The target is the bacterial divalent-cation tolerance protein CutA: MSKNNQYGIVMTTTDSQDEAARLAQGLVEQKLAACVQILNITSYYAWEGKIENSPEYLMLIKTNQGCYDDVEQFLTQHHSYDVPEIVQAPIQRGLPAYLQWIDENTR

The starting antibody Fv, numbered sequentially along each chain: VH: QVQLQQSGPEVVKPGASVKMSCKASGYTFTDYFMHWVRQKPGQGLDWIGYILIVAGVTDYDEKFKGKATLTSDTSTSTAYMELSSLRSEDTAVYYCARSGGFPHRRKPFDYWGQGTLVTVSS VL: DIVMTQSPDSLAVSLGERVTMNCKSSQSPDPYLLLDRLLAWYQQKPGQSPKLLIYWASTRASGVPDRFSGSGSGTDFTLTISSVQAEDVAVYYCQQKPPYVTFGGGTKLEIK

Modelled complex:
């Protein structure tokens, strides 16, 4: 049985592919995430009175709820942004075998 | 043109408080962090803390918690630092400096104020 | 606590000489930490505020002459002045940013 019925996707972004890869490797190696998916995105935001955009990498960090604080701490310690995006969306339902796999690969 | 104009020098007695200002111009004040840095006479640079202007969120180096209080007024584009319970070893020049703005910018302290000299004389 | 150690504490050189100064972070070795994205150099001339020279270990700030260069990775970083000019008399500070903003003790450059 899973050690926790609650699972989530933690999201963060970076403008550096090397940074995204190193964060992903660390999260998986330390069993803070079962999987990290990295996507190319374009971010739009207000800056100096106008709307700017920039290419970034979005990280989808699959983990159990009990790991969130450790994931957040890992990201804040190793992310180069002063205030990185770190948010979690809960996984309300998932394939039971996939959720069990998350449990087996996280702390 | 970016400018950070700090308030003039202060001479105070031990135990007093002082509140200094840093008026920003030439940029969107709410897009940036404002940091404060201490430099004692003949010594190096010592980070005090920051304020994230848009949200009013602050954080401090441990040795300045309870000593320094950072605030801002977005209507006047001015950041403030109050230092309390001053002692002679608090005599220093205090700088404001902006850094990489919200949400994603990461330039370090690219513009600095001219400094405010605080002298604590017994 | 992270300590930034600069060396030498001071140096005196002739005009036109090449100068190298060093900055070492006490951060434990960590393959996931990109310290070079967090490393900056500042110049403080006598009686002036510090000014940003180099950020992200090797990127020159706007208006900084080509004779200034930064290098290094991991925990060891170097600032180089290829041909020292009279106006380069200053104290040079390295800085590491989050999670803690920490300055090195400085390297004083003088002209002999």
């Amino acid at each position: 049985m899973s050690k926790n019925n609650q699972y989530g996707i933690v999201m963060t972004t970076t403008d550096s592919q090397d940074e995204a890869a190193r964060l992903a490797q660390g999260l998986v190696e330390q069993k803070l995430a079962a999987c990290v998916q990295i996507l190319n995105i374009t971010s739009y935001y207000a800056w100096e009175g106008k709307i700017e955009n920039s290419p970034e990498y979005l990280m989808l960090i699959k983990t159990n709820q009990g790991c969130y604080d450790d994931v957040e701490q890992f990201l804040t310690q190793h992310h180069s942004y002063d205030v990185p995006e770190i948010v979690q969306a809960p996984i309300q339902r998932g394939l039971p075998a996939y959720l069990q796999w998350i449990d087996e690969n996280t702390r | 043109q970016v400018q950070l104009q700090q308030s003039g020098p202060e001479v105070v007695k031990p135990g007093a408080s002082v509140k200094m200002s840093c008026k920003a111009s030439g940029y969107t004040f709410t897009d940036y962090f404002m940091h404060w840095v201490r430099q004692k006479p003949g010594q190096g640079l010592d980070w005090i803390g920051y304020i994230l202007i848009v949200a009013g969120v602050t954080d401090y180096d441990e040795k300045f918690k309870g000593k320094a209080t950072l605030t801002s007024d977005t209507s006047t584009s001015t950041a403030y630092m109050e230092l309390s319970s001053l002692r002679s070893e608090d005599t220093a020049v205090y700088y404001c400096a902006r850094s990489g703005g919200f949400p994603h910018r990461r330039k370090p302290f690219d513009y600095w104020g001219q400094g405010t000299l605080v002298t604590v004389s017994s | 606590d992270i300590v930034m150690t600069q060396s030498p504490d001071s140096l005196a050189v002739s005009l036109g000489e090449r100068v190298t100064m060093n900055c070492k972070s006490s951060q434990s070795p960590d393959p996931y930490l990109l310290l070079d994205r967090l490393l900056a150099w500042y110049q403080q001339k006598p009686g002036q505020s510090p000014k940003l020279l180099i950020y992200w270990a090797s990127t020159r700030a706007s208006g900084v002459p080509d004779r200034f260069s930064g290098s290094g990775s991991g925990t060891d970083f170097t600032l180089t002045i290829s041909s020292v000019q009279a106006e380069d008399v200053a104290v040079y500070y390295c800085q590491q940013k989050p999670p803690y903003v920490t300055f090195g003790g400085g390297t004083k450059l003088e002209i002999k």

All structures and binding outcomes here are computed predictions, not measurements.

Problem: Heavy-chain T28 hydrogen-bonds to target E48, and light-chain R37 forms a salt bridge with target D15. Are T28R and R37Q predicted to help, hinder, or neither?

Solution: They hinder. The candidate has no reliable pose, and losing either polar contact could be responsible.

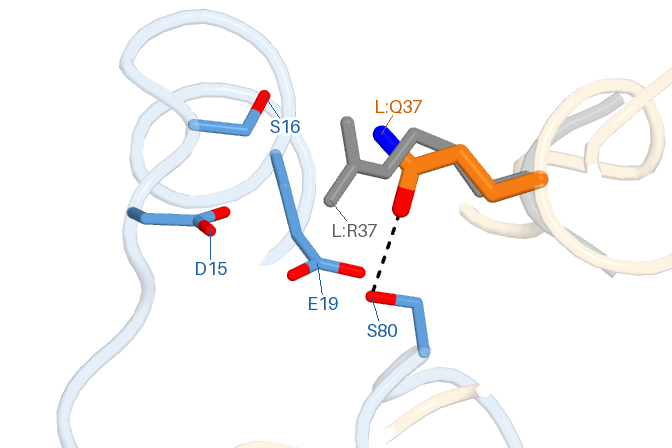
Light-chain R37Q near target D15 and S80, with the old side chain gray, the new one orange and target residues blue. The close-ups each come from a single predicted structure, whose polar contacts are dashed; the text counts only contacts that most of the models share.

Problem: Heavy-chain V57 has no steady contact, while heavy-chain F102 rests on target V83. Which is predicted to bind more tightly, the V57I/F102P candidate or the running best?

Solution: The candidate, which becomes the running best. I57 stays clear of the target, while P102 packs against target Y45 and W47. Proline may usefully stiffen the loop, though the mutations are not tested separately.

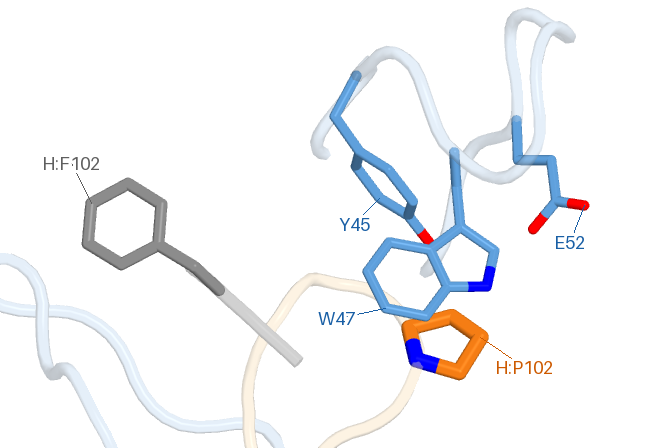
Heavy-chain F102P near target Y45 and W47, with the old binder laid onto the new pose.

Problem: Heavy-chain D31 touches target W47 and hydrogen-bonds to the E48 backbone. Light-chain D30 bonds to target H78, and light-chain P31 grazes target R22. Do heavy-chain D31W and light-chain D30N and P31E loosen the predicted hold?

Solution: Yes, greatly, and no dependable pose emerges. Tryptophan may be too bulky beside target W47, but any of the three could contribute.

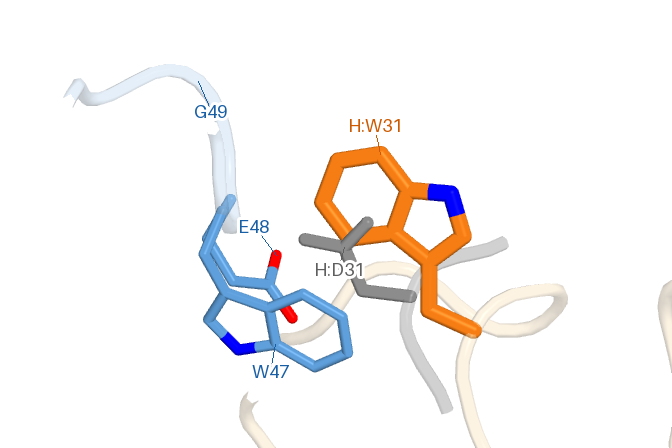
Heavy-chain D31W near target W47 and E48.

Problem: Heavy-chain D31 and Y32 both grip target W47 and E48, while light-chain Y32 lies against target G26, E29, F74 and H78. Good or bad for predicted binding: heavy-chain D31H and Y32V with light-chain Y32N?

Solution: Very bad. The model cannot place this candidate with confidence. Shrinking both tyrosines probably sacrifices broad ring packing and hydrogen bonds together.

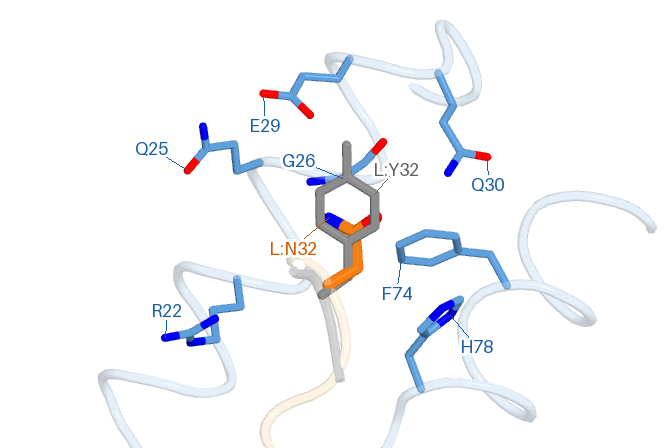
Light-chain Y32N near target G26, E29, F74 and H78.

Problem: Heavy-chain D31 sits near target E48's like charge, and heavy-chain F33 packs against target D82 and V83. What is the predicted verdict on D31S with F33Y?

Solution: A hindrance, with the pose uncertain. Any relief from charge repulsion may be outweighed by losing the aspartate's contacts or accommodating tyrosine's hydroxyl.

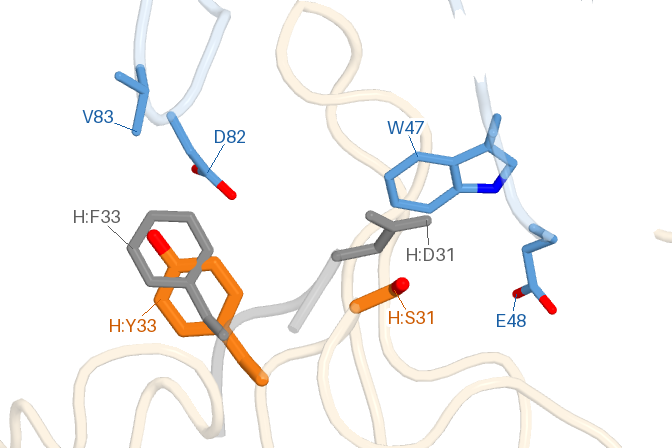
Heavy-chain D31S and F33Y near target W47, E48, D82 and V83.

Problem: Heavy-chain D31 meets target W47 and E48, heavy-chain P103 meets target Y45, and light-chain Y32 hydrogen-bonds to target E29. Does the model prefer the running best or a candidate with heavy-chain D31A and P103R plus light-chain Y32W?

Solution: The running best, by far. The candidate finds no convincing pose. Alanine cannot make side-chain hydrogen bonds, arginine loosens the loop and tryptophan lacks tyrosine's hydroxyl, so there are several suspects.

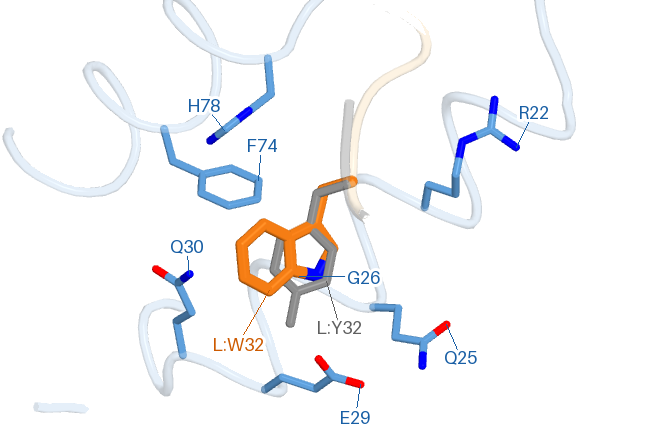
Light-chain Y32W near target E29, F74 and H78.

Problem: Heavy-chain G100 brushes target D82, while light-chain R37 engages target D15, S16 and S80. Do G100M and R37G weaken the predicted grip?

Solution: No, it is about the same, and the running best stays. M100 packs against target W47, while G37 makes no steady contact. The added packing may offset the lost salt bridge.

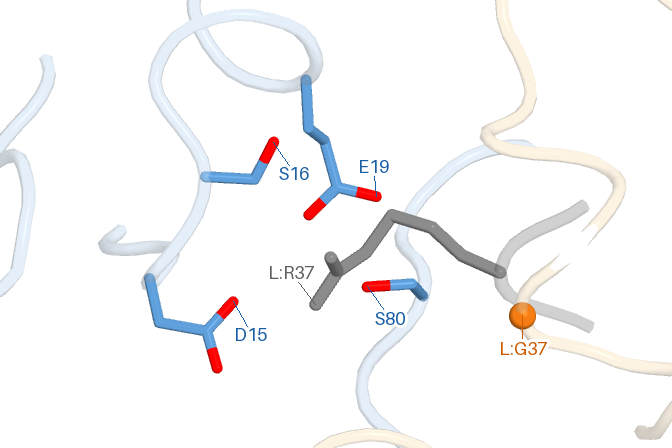
Light-chain R37G near target D15, S16 and S80.

Problem: Heavy-chain G100 hardly reaches the target, and light-chain L34 lies against target D18, E19 and R22. Good or bad in the model: G100M with L34D?

Solution: Neither, so the running best stands. M100 again reaches target W47, and D34 forms a salt bridge with target R22. Aspartate suits that arginine but gives up leucine's wider packing, perhaps an even trade.

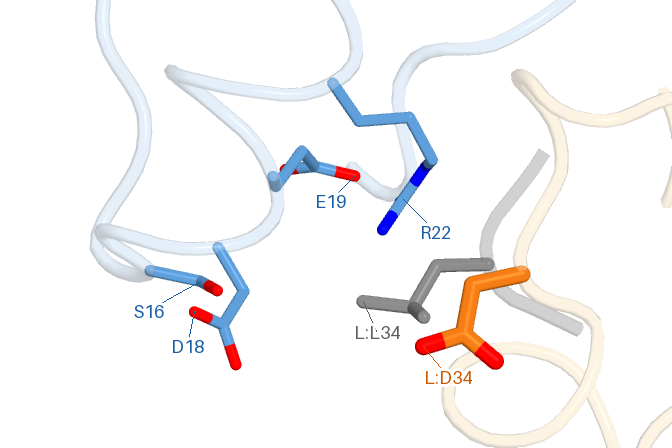
Light-chain L34D near target D18, E19 and R22.

Problem: Heavy-chain K107 has no steady contact. Is K107H, together with heavy-chain G100M and light-chain L34D, a predicted help or hindrance?

Solution: A help, and all three enter the running best. K107H is the only difference from the previous candidate, so it appears to tip the balance. H107 merely grazes target D82, but heavy-chain R106 gains a backbone-to-backbone hydrogen bond with target S80, suggesting a better-seated loop.

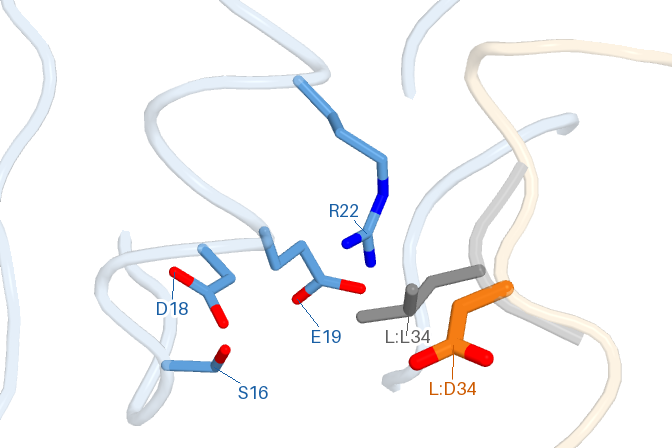
Light-chain L34D beside target S16, D18, E19 and R22.

Problem: Heavy-chain P102 now rests on target V83 and heavy-chain P103 on target Y45, while light-chain K97 pairs with target D82. Which should bind more tightly, the P102W/P103V/K97Y candidate or the running best?

Solution: The running best is predicted to win easily, and the candidate's placement is unresolved. Removing both prolines may disturb the loop's shape, and tyrosine cannot replace lysine's charge.

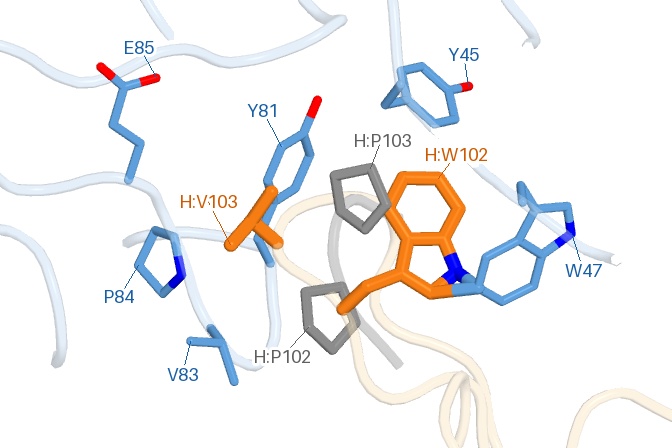
Heavy-chain P102W and P103V near target Y45, W47 and V83.

Problem: Neither light-chain P98 nor light-chain Y100 steadily touches the target. Do P98Q and Y100I reduce the predicted hold?

Solution: No, it becomes firmer, and both are carried forward. Q98 hydrogen-bonds to the backbone of target Q77, which proline's side chain cannot do. That plausibly helps, though I100 could contribute without touching the target.

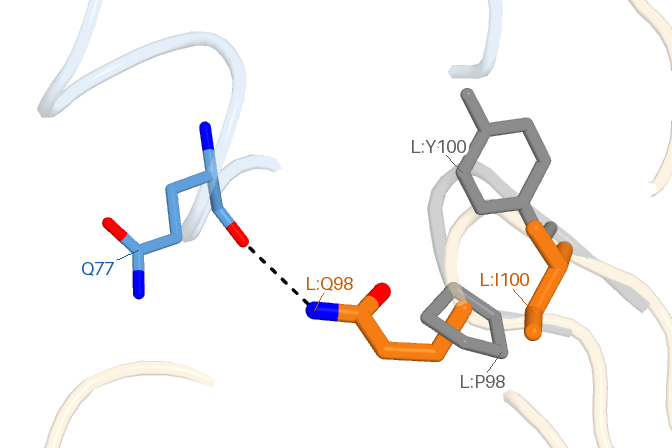
Light-chain P98Q and Y100I near target Q77.

Problem: Heavy-chain Y32 packs on target W47 and bonds to E48, while light-chain D34 now only skims target R22. Good or bad for modelled binding: heavy-chain Y32Q with light-chain D34Y?

Solution: Very bad. Y34 gains contacts with target S16, D18, E19 and R22, but the pose shifts, and heavy-chain Q32 and T28 both let go of target E48. The new packing apparently cannot repay losing that anchor.

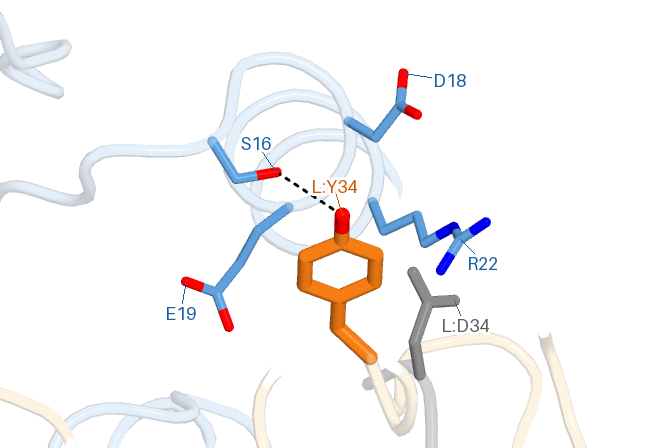
Light-chain D34Y near target S16, D18, E19 and R22.

Problem: Heavy-chain M100 touches target W47, R105 now pairs with target D15, and R106 binds target H79, S80 and D82. Would heavy-chain M100Y, R105L and R106S be expected to help or hinder?

Solution: They hinder greatly. Y100 still touches target W47, L105 packs on target Y81 and S106 bonds to target D82. However, both arginines' salt bridges and the bonds to the target backbone vanish, a likely cause.

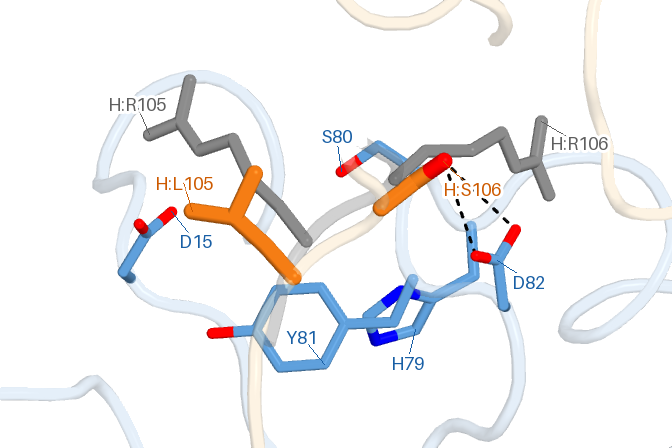
Heavy-chain R105L and R106S near target D15, S80, Y81 and D82.

Problem: Heavy-chain P103 touches target Y45, light-chain D30 bonds to target H78, and light-chain R37 now just brushes target S16 and S80. Which does the prediction favor, the P103I/D30N/R37Y candidate or the running best?

Solution: The running best, by a wide margin. Yet I103 and N30 keep their partners, and Y37 adds a hydrogen bond to target S16. The contacts do not explain the drop.

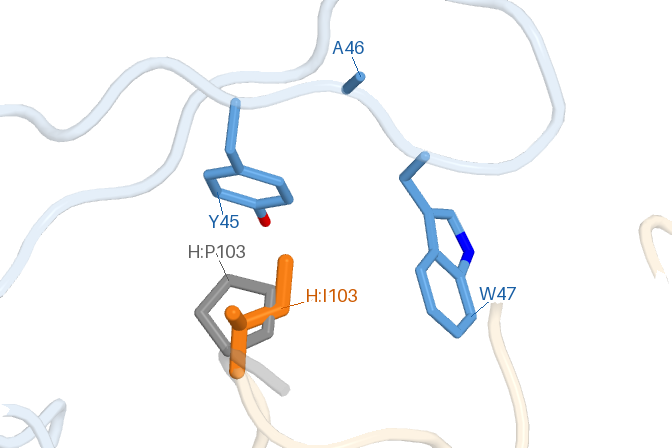
Heavy-chain P103I near target Y45 and W47.

Problem: Heavy-chain Y27 grazes target E48, D31 holds target W47 and E48, and P102 touches target V83. Do heavy-chain Y27A, D31N and P102A weaken predicted binding?

Solution: Yes, sharply, leaving no trustworthy pose. Even a conservative D31 replacement fares poorly in this company, although the alanines could instead be unsettling their loops.

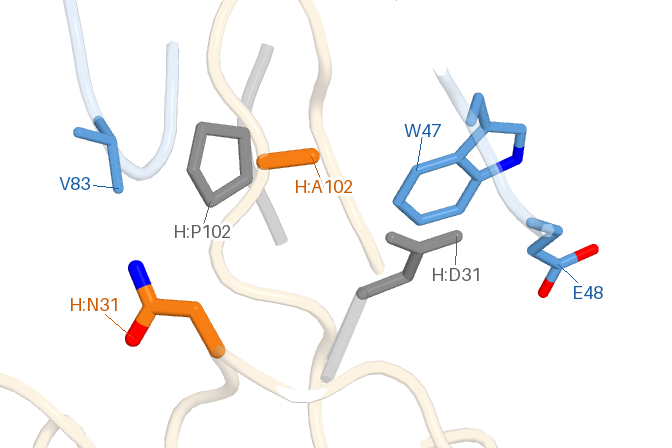
Heavy-chain D31N and P102A near target W47, E48 and V83.

Problem: Light-chain P29 has no steady contact, and light-chain R37 only skims target S16 and S80. Good or bad for predicted binding: P29D with R37G?

Solution: Good, and this becomes the running best. Neither new residue steadily touches the target, but light-chain Y32 switches its hydrogen bond from target Q30 back to E29, and light-chain Q98 adds one to the target T76 backbone. The benefit may come indirectly from loop rearrangement.

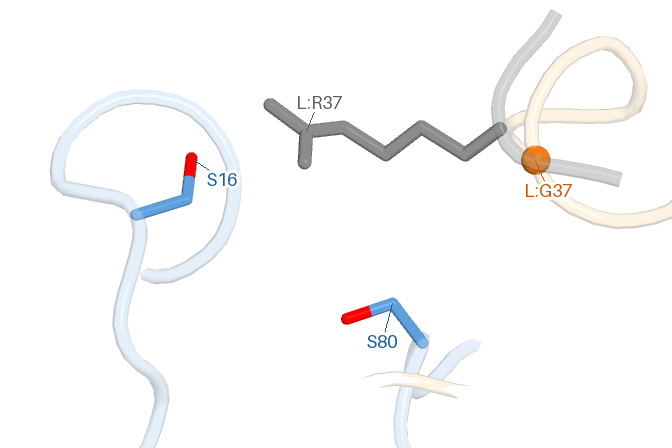
Light-chain R37G near target S16 and S80.

The overall best carries heavy-chain V57I, G100M, F102P and K107H, and light-chain P29D, L34D, R37G, P98Q and Y100I. It is predicted to bind far better than the start, with moderate confidence in its interface.

Its sequence: VH: QVQLQQSGPEVVKPGASVKMSCKASGYTFTDYFMHWVRQKPGQGLDWIGYILIVAGITDYDEKFKGKATLTSDTSTSTAYMELSSLRSEDTAVYYCARSMGPPHRRHPFDYWGQGTLVTVSS VL: DIVMTQSPDSLAVSLGERVTMNCKSSQSDDPYLDLDGLLAWYQQKPGQSPKLLIYWASTRASGVPDRFSGSGSGTDFTLTISSVQAEDVAVYYCQQKQPIVTFGGGTKLEIK

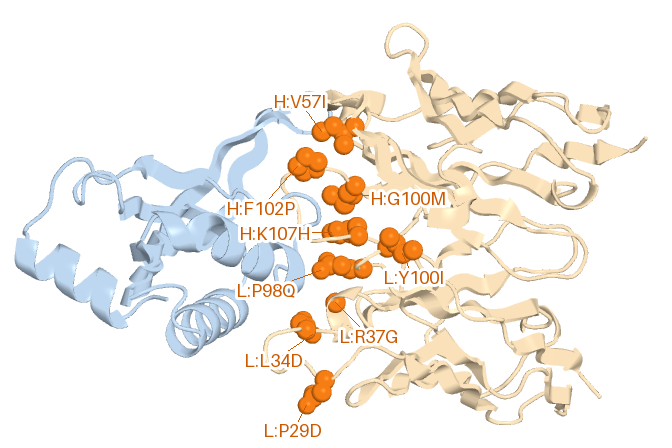
The final complex, with the target pale blue, the binder pale orange and the mutated side chains as orange spheres.

So what does CutA want? Around target W47 and E48, the predictions favor hydrogen bonding from heavy-chain T28, D31 and Y32, with nonpolar packing from heavy-chain M100. Heavy-chain prolines at 102 and 103 suit target V83 and Y45. Target D15 and D82 call for positive charge, supplied by heavy-chain R105 and R106 and light-chain K97. Along the target's helices, the favored partners are a tyrosine at light-chain 32 for E29, F74 and H78, an aspartate at light-chain 30 for H78, and a glutamine at light-chain 98 for the T76 and Q77 backbone.

The predictions discourage replacing heavy-chain D31, either Y32, the paired prolines or the paired arginines, although these are only ever changed alongside other mutations. They also caution against adding bulk just to gain contacts: candidates with tyrosine at light-chain 34 or 37 fare much worse, while the best design has small residues at both.